Side-chain replacements in a helical minibinder against a CheW-like domain

An isoleucine on a β-strand offered its branched, nonpolar side chain to any approaching partner. It belonged to the target, a CheW-like domain-containing protein from Myxococcota, and lay in a site built from strands, loops and a helix.

The target sequence, possibly a single domain of the protein, was: MPELRNVIVFAIGAARYAVELRWVREVVTLGFVTAVPTAPPALGGVCNLHGTILPVLDVAALLDLPAGPPARQGDGALVIEADGIICGLRVDQVDHVATLPGLGDGTSGAVVDTAGRPLTLLEPQRLLRRATELVGTAMGPVGA

The starting binder, 63 residues with two helices facing the site, was: MSKKEELKKIWKELKEFFKKLKENFKKDSKEEGGDSKESEKVIKNMEENQKKYEKYFKKQLKQ

Predicted complex (target, then binder):
């Protein structure tokens, strides 16, 4: 039986990515983002979302893609929960929800949507492991 | 909420976030059979970076 997976599709640059909805608590537009000076680029800051304080991770940085501007108010983000961690994933643009048939459990990487367009399916646990590695190996931006 | 109260909550949540990242990383490394040299380096550097974040937030809370 093909396994149907609901995903949220988003863009970083010209490329398309997706995360399964089972990991996504909500899609938001960021309010004020408090920067954490000396943090690595992947930790864009902290935001207050409906009274809850959440770290905001920059997905482009987690994927070693060209850095954009720091996370700021008005940016789109996915609030995810995985491995007991709740955080925001900042992206360039949230596109839509889609259903991807024929994906096995644990599928990640290059897939195609129902229109034959390519996208990259991301697993939040791998993103969080990458965040740990960047915090544990990268020093932060050079002072001024 | 005052700026000091907000900064306290931010630091509290960041500490918890880093704690969970570290715990999950250690757990995953153990289950994968221990890629121990790189894993230990990541944890050590993460702890060093947390000291810098703590110093920053403590300084901001004293202003």
């Amino acid at each position: 039986m093909p396994e149907l997976r609901n995903v949220i599709v988003f863009a970083i640059g010209a490329a398309r990515y997706a995360v399964e909805l089972r990991w996504v608590r909500e899609v938001v537009t960021l309010g004020f983002v408090t920067a954490v000076p000396t943090a690595p680029p992947a930790l864009g800051g902290v935001c207050n979302l409906h009274g809850t304080i959440l770290p905001v991770l920059d997905v482009a940085a987690l994927l070693d893609l060209p850095a954009g501007p720091p996370a700021r108010q008005g940016d789109g983000a996915l609030v995810i929960e995985a491995d007991g961690i709740i955080c925001g994933l900042r992206v360039d643009q949230v596109d839509h929800v889609a259903t991807l048939p024929g994906l096995g459990d644990g599928t990640s990487g290059a897939v195609v949507d129902t229109a034959g367009r390519p996208l990259t399916l991301l697993e939040p646990q791998r993103l969080l492991r990458r965040a740990t590695e960047l915090v544990g190996t990268a020093m932060g931006p050079v002072g001024a | 909420m005052s700026k000091k109260e907000e900064l306290k909550k931010i630091w509290k949540e960041l500490k918890e976030f880093f704690k969970k990242l570290k715990e999950n990383f250690k757990k995953d490394s153990k289950e994968e059979g221990g890629d121990s040299k790189e894993s230990e380096k990541v944890i050590k550097n993460m702890e060093e970076n947390q000291k810098k974040y703590e110093k920053y937030f403590k300084k901001q809370l004293k202003q």

All structures and outcomes described here were computed, and none was measured. A script chose each replacement, and each variant was compared with the baseline, the best design up to that point.

F17S, in the binder's first helix, was predicted to bind worse. The phenylalanine had rested against target P55, L57 and I85, a nonpolar patch on the strands. With serine, the binder could not be placed reliably, so no new contacts could be assigned. A small polar side chain presumably left the patch uncovered, and the starting design remained the baseline.

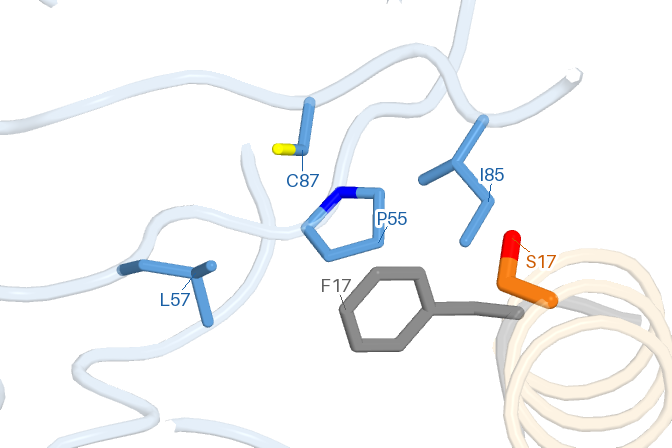
F17S is laid onto the earlier design's pose, with the old side chain gray, the new one orange, and target P55, L57, I85 and C87 blue. Throughout, dashed lines are the polar contacts of just the one model drawn; some don't hold up in repeat predictions, and the text doesn't count them.

F17M, at the same position, ranked far lower. Methionine is nonpolar, but the ring's contacts with target P55, L57 and I85 again gave way to an uncertain binding arrangement. Hydrophobicity alone seemed insufficient, perhaps because a flexible chain cannot reproduce a flat, rigid surface. Phenylalanine was retained.

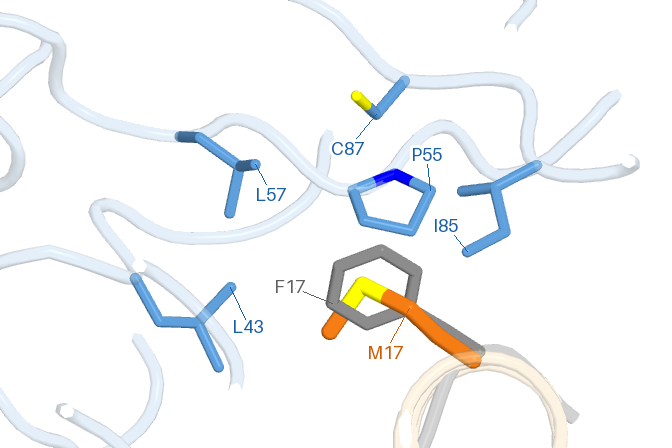
F17M is shown with target L43, P55, L57, I85 and C87.

With E6Y, near the start of the first helix, the modelled interface improved. Glutamate had made no consistent contact with the target, whereas tyrosine lay against the target's strand residues N48 and I53. The gain probably came from extending the interface, since tyrosine can offer a ring to a hydrocarbon side chain and a polar tip to an amide. E6Y was carried into the baseline.

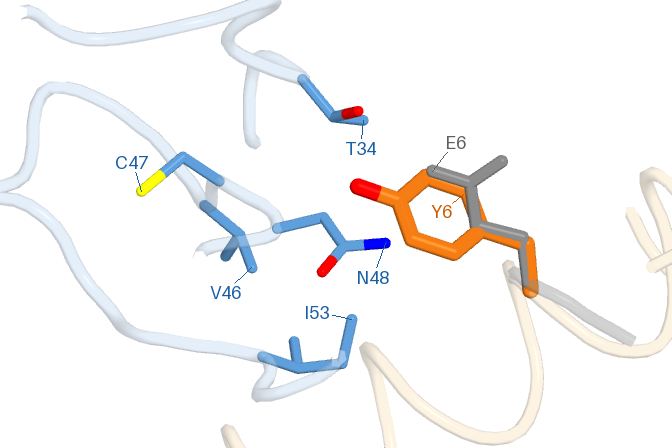
E6Y appears beside target T34, V46, N48 and I53.

V42I, in the second helix, was expected to help. Valine had touched T132 on the target helix, and isoleucine, longer by one carbon, reached E133 as well. Binder M46 also gained contact with target T132, and binder N49 formed a hydrogen bond to the backbone of target T137. The extra carbon may have seated the helices more closely together. The baseline became E6Y/V42I.

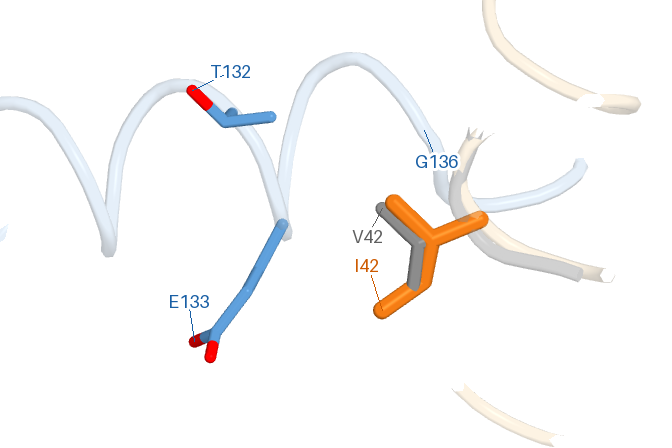
V42I is shown with target T132, E133 and G136.

F25Y, farther along the first helix, left the ranking about the same. Phenylalanine had met target R129 and T132, and tyrosine added E133, while binder K9 lost its contact with target I53. These polar neighbours apparently accommodated a hydroxyl without any net gain. The replacement was not adopted.

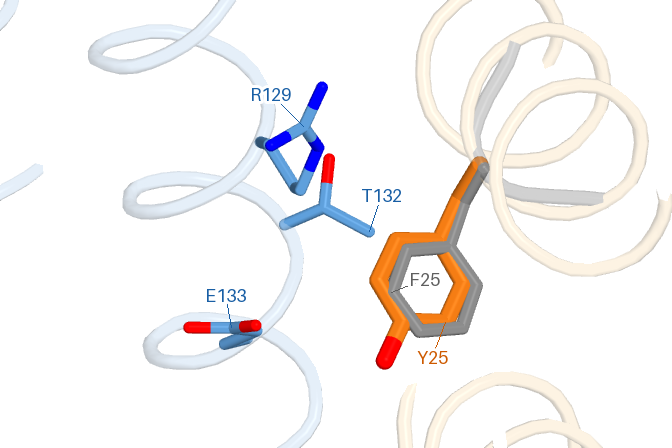
F25Y is drawn alongside target R129, T132 and E133.

N45L, in the second helix, was predicted to be harmful. Asparagine had lain against target G136 and hydrogen-bonded to its backbone, whereas leucine only grazed G136 and T137. Binder N49 also lost its bond to target T137, and binder Y6 its contact with target N48. A bulky nonpolar group seemed poorly suited to the backbone at the end of the target helix, and the baseline was unchanged.

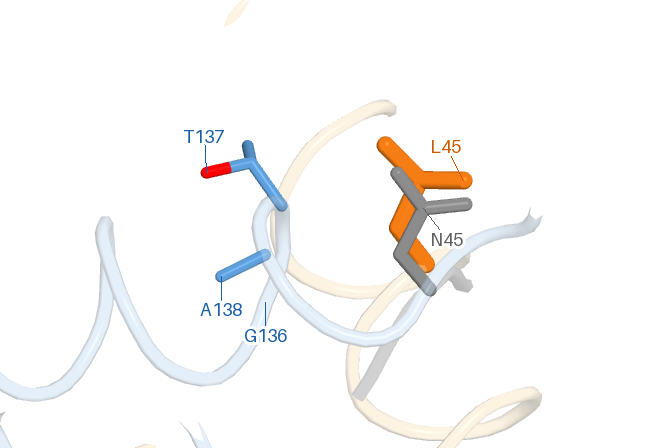
N45L is shown near target G136, T137 and A138.

E48A, also in the second helix, was predicted to be harmless, ranking about level with the baseline. Neither glutamate nor alanine engaged the target consistently, which probably explained why removing the charge mattered so little. A new contact between binder K20 and target G84 brought no evident benefit, and the variant was set aside.

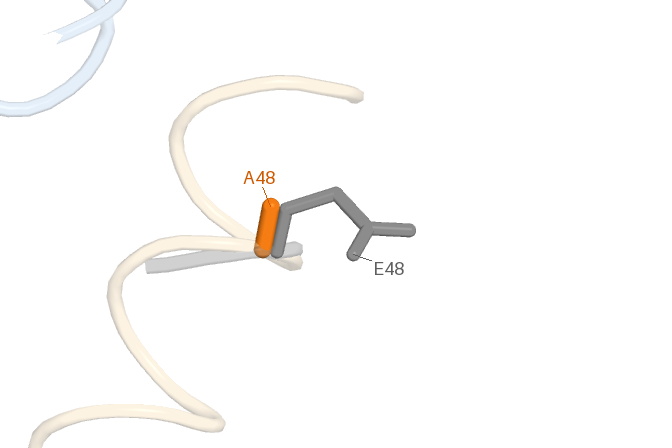
E48A is shown with no target residue close enough to be drawn.

Y56I, toward the end of the second helix, ranked lower. Tyrosine had covered P37 in a target loop. Isoleucine touched both P37 and T38, while binder F18 lost contact with target V135. Aromatic rings often stack favorably on proline, and a branched aliphatic group may have been a poor substitute despite reaching another neighbour. Tyrosine stayed.

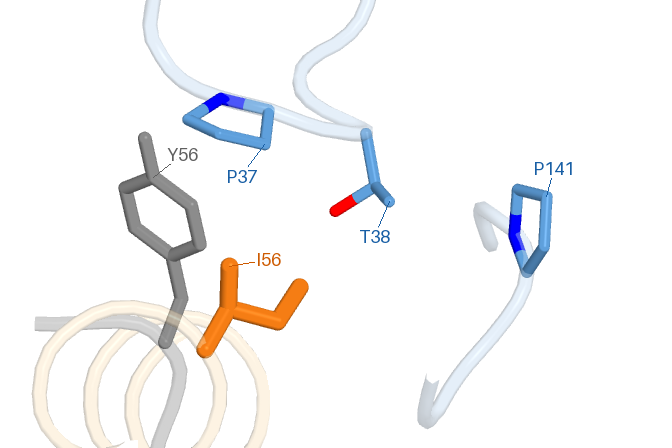
Y56I appears with target P37, T38 and P141.

Y6F, which removed the hydroxyl from the tyrosine introduced earlier, was expected to hurt. The ring still met target I53, but the contact with target N48 disappeared. This comparison suggested that the polar tip contributed to the value of tyrosine, although no hydrogen bond had been identified for it. The baseline kept Y6.

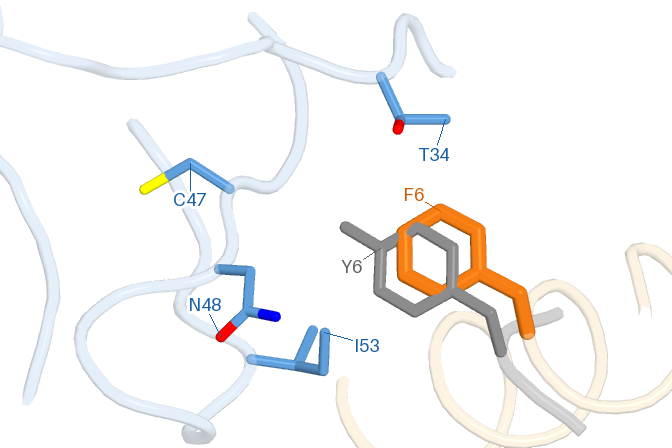
Y6F is shown with target T34, C47, N48 and I53.

With Y53F, the same chemical change in the second helix, the modelled interface deteriorated. Tyrosine had contacted target A39, and phenylalanine contacted T38 and M139 in addition. The contacts therefore did not explain the result, a reminder that touching more residues need not mean a better fit. The variant was discarded.

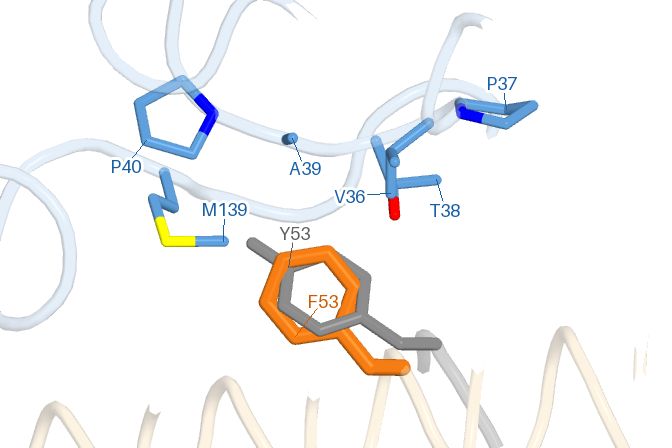
Y53F is drawn among target V36, P37, T38, A39, P40 and M139.

F17L, back in the first helix, was predicted to bind far worse. Where phenylalanine had covered target P55, L57 and I85, leucine yielded no dependable model of the complex. As with methionine, an aliphatic side chain apparently could not supply the shape or reach of the ring. F17 was left in place.

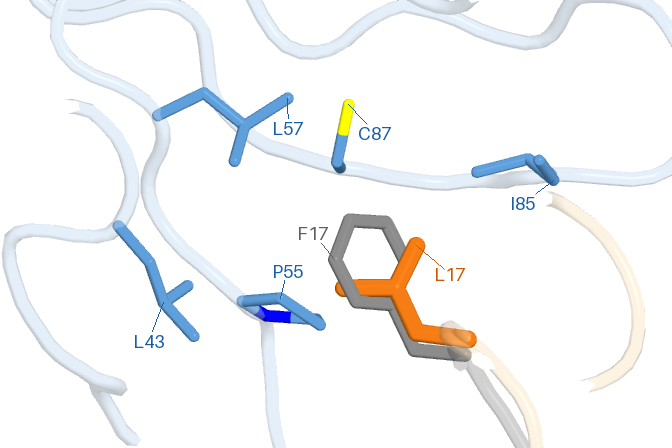
F17L is shown with target L43, P55, L57, I85 and C87.

N45G, which removed a side chain from the second helix altogether, ranked higher. Glycine gave up the hydrogen bond to target G136 and only brushed V135 and G136. Binder N49 exchanged its bond to the backbone of target T137 for one to A138, and binder F18 lost contact with target V135. Since leucine had hurt here, the results suggested that a small residue let the helix settle against the target backbone, and that this outweighed the asparagine's bond. The baseline became E6Y/V42I/N45G.

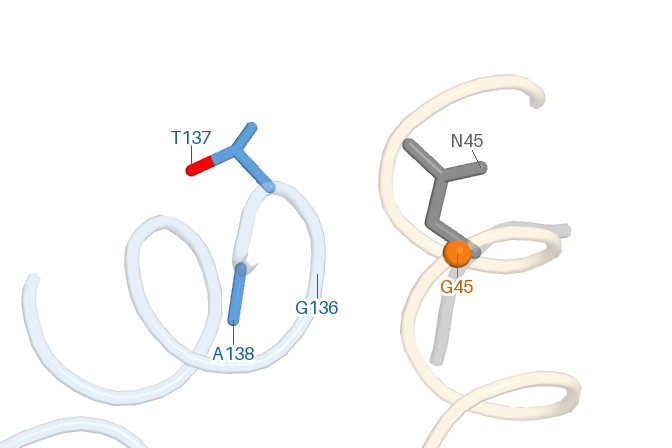
N45G appears beside target G136, T137 and A138.

I10F, in the first helix, was predicted to be very harmful. Isoleucine had fitted against target T34 and V46, and phenylalanine kept these contacts and added V36. Binder F18 regained target V135, but binder Y6, one helical turn from the replacement, lost target N48. The larger ring may have crowded this end of the interface, although the contacts alone hardly accounted for so large a decline. Isoleucine was retained.

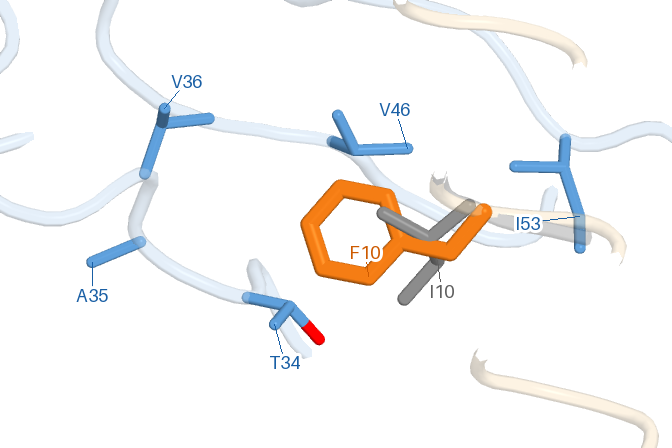
I10F is shown with target T34, V36, V46 and I53.

With F18W, in the middle of the first helix, the modelled interface deteriorated sharply. Phenylalanine had sat against target L43, whereas tryptophan made only glancing contact with L43 and V135. Binder Y53 gained hydrogen bonds to the backbone of target T38 and A39, while binder Y6 lost target N48. Such scattered changes suggested that the larger indole shifted the binder instead of filling available space. It was not carried forward.

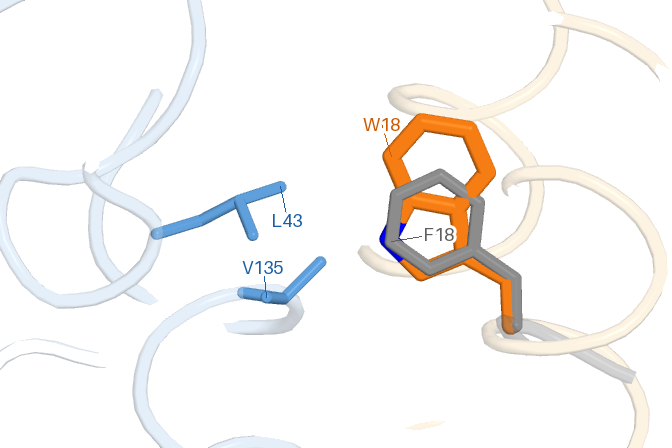
F18W is drawn with target L43 and V135.

F25Y, now tested on the baseline containing G45, again ranked about the same. This time both rings contacted target R129, T132 and E133. The ring seemed to provide the useful surface with or without a hydroxyl, and phenylalanine remained.

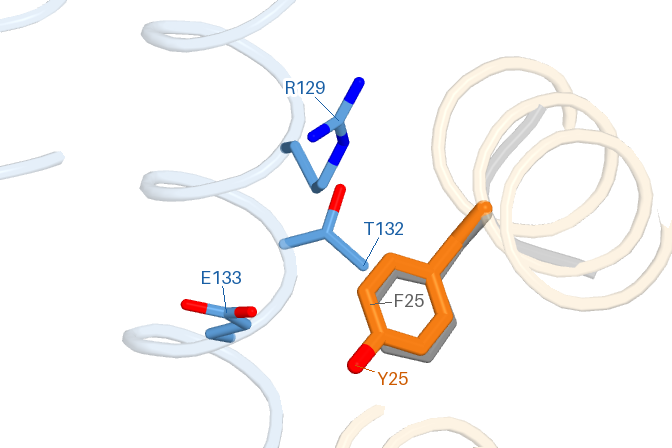
F25Y is shown next to target R129, T132 and E133.

F17Y, which added a hydroxyl to another ring in the first helix, ranked far lower. The defined fit against target P55, L57 and I85 was replaced by a placement too uncertain to interpret. A nonpolar patch may have offered the hydroxyl neither room nor a hydrogen-bonding partner. Together with serine, methionine and leucine, this pointed to a need for both the shape and the nonpolar character of phenylalanine, which was kept.

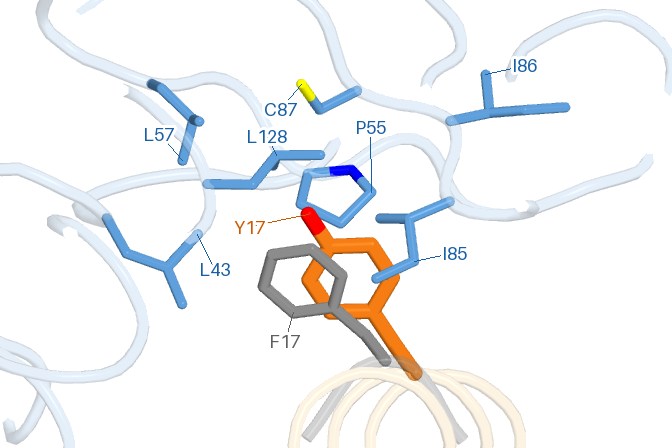
F17Y appears among target L43, P55, L57, I85, C87 and L128.

The best design overall was E6Y/V42I/N45G. It ranked far higher than the starting design, and its interface was predicted with confidence.

Its sequence was: MSKKEYLKKIWKELKEFFKKLKENFKKDSKEEGGDSKESEKIIKGMEENQKKYEKYFKKQLKQ

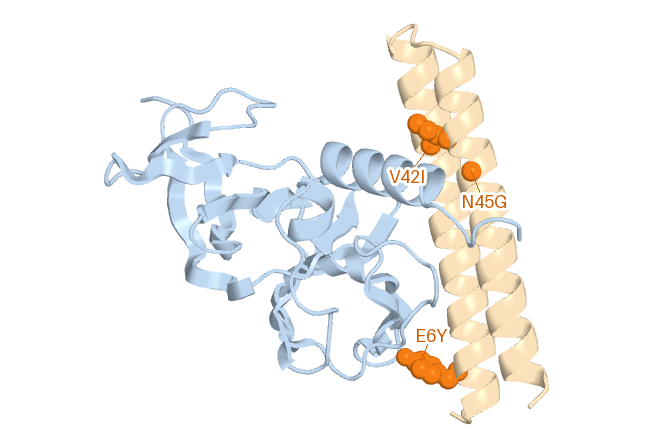
The whole final complex is shown with the target pale blue, the binder pale orange, and the side chains that differ from the start as orange spheres.

The predictions favored a binder whose first helix laid closely fitted nonpolar side chains across the target. At the centre, binder F17 covered target P55, L57 and I85, and none of its tested replacements was tolerated. Binder I10 against target T34 and V46, and binder F18 against target L43, both fared much better than larger substitutes. Binder L14 and L21 continued this nonpolar surface, while binder K20 and N24 bonded to the backbone of target G84 and D83, and binder E32 formed a salt bridge with target R129, although these positions were not varied. At the edges, the models preferred tyrosine at binder position 6, beside target N48 and I53, and accepted either phenylalanine or tyrosine at position 25.

On the binder's second helix, the predictions favored isoleucine at 42 against target T132 and E133, glycine at 45 opposite target G136, and tyrosines at 53 and 56 along the target loop from V36 to A39. They argued against replacing F17, enlarging I10 or F18, placing leucine at 45, exchanging the ring at 56 for isoleucine, or removing the hydroxyl from Y6 or Y53. Matching each side chain's size and polarity to its patch of the target was a better guide to predicted binding than adding contacts.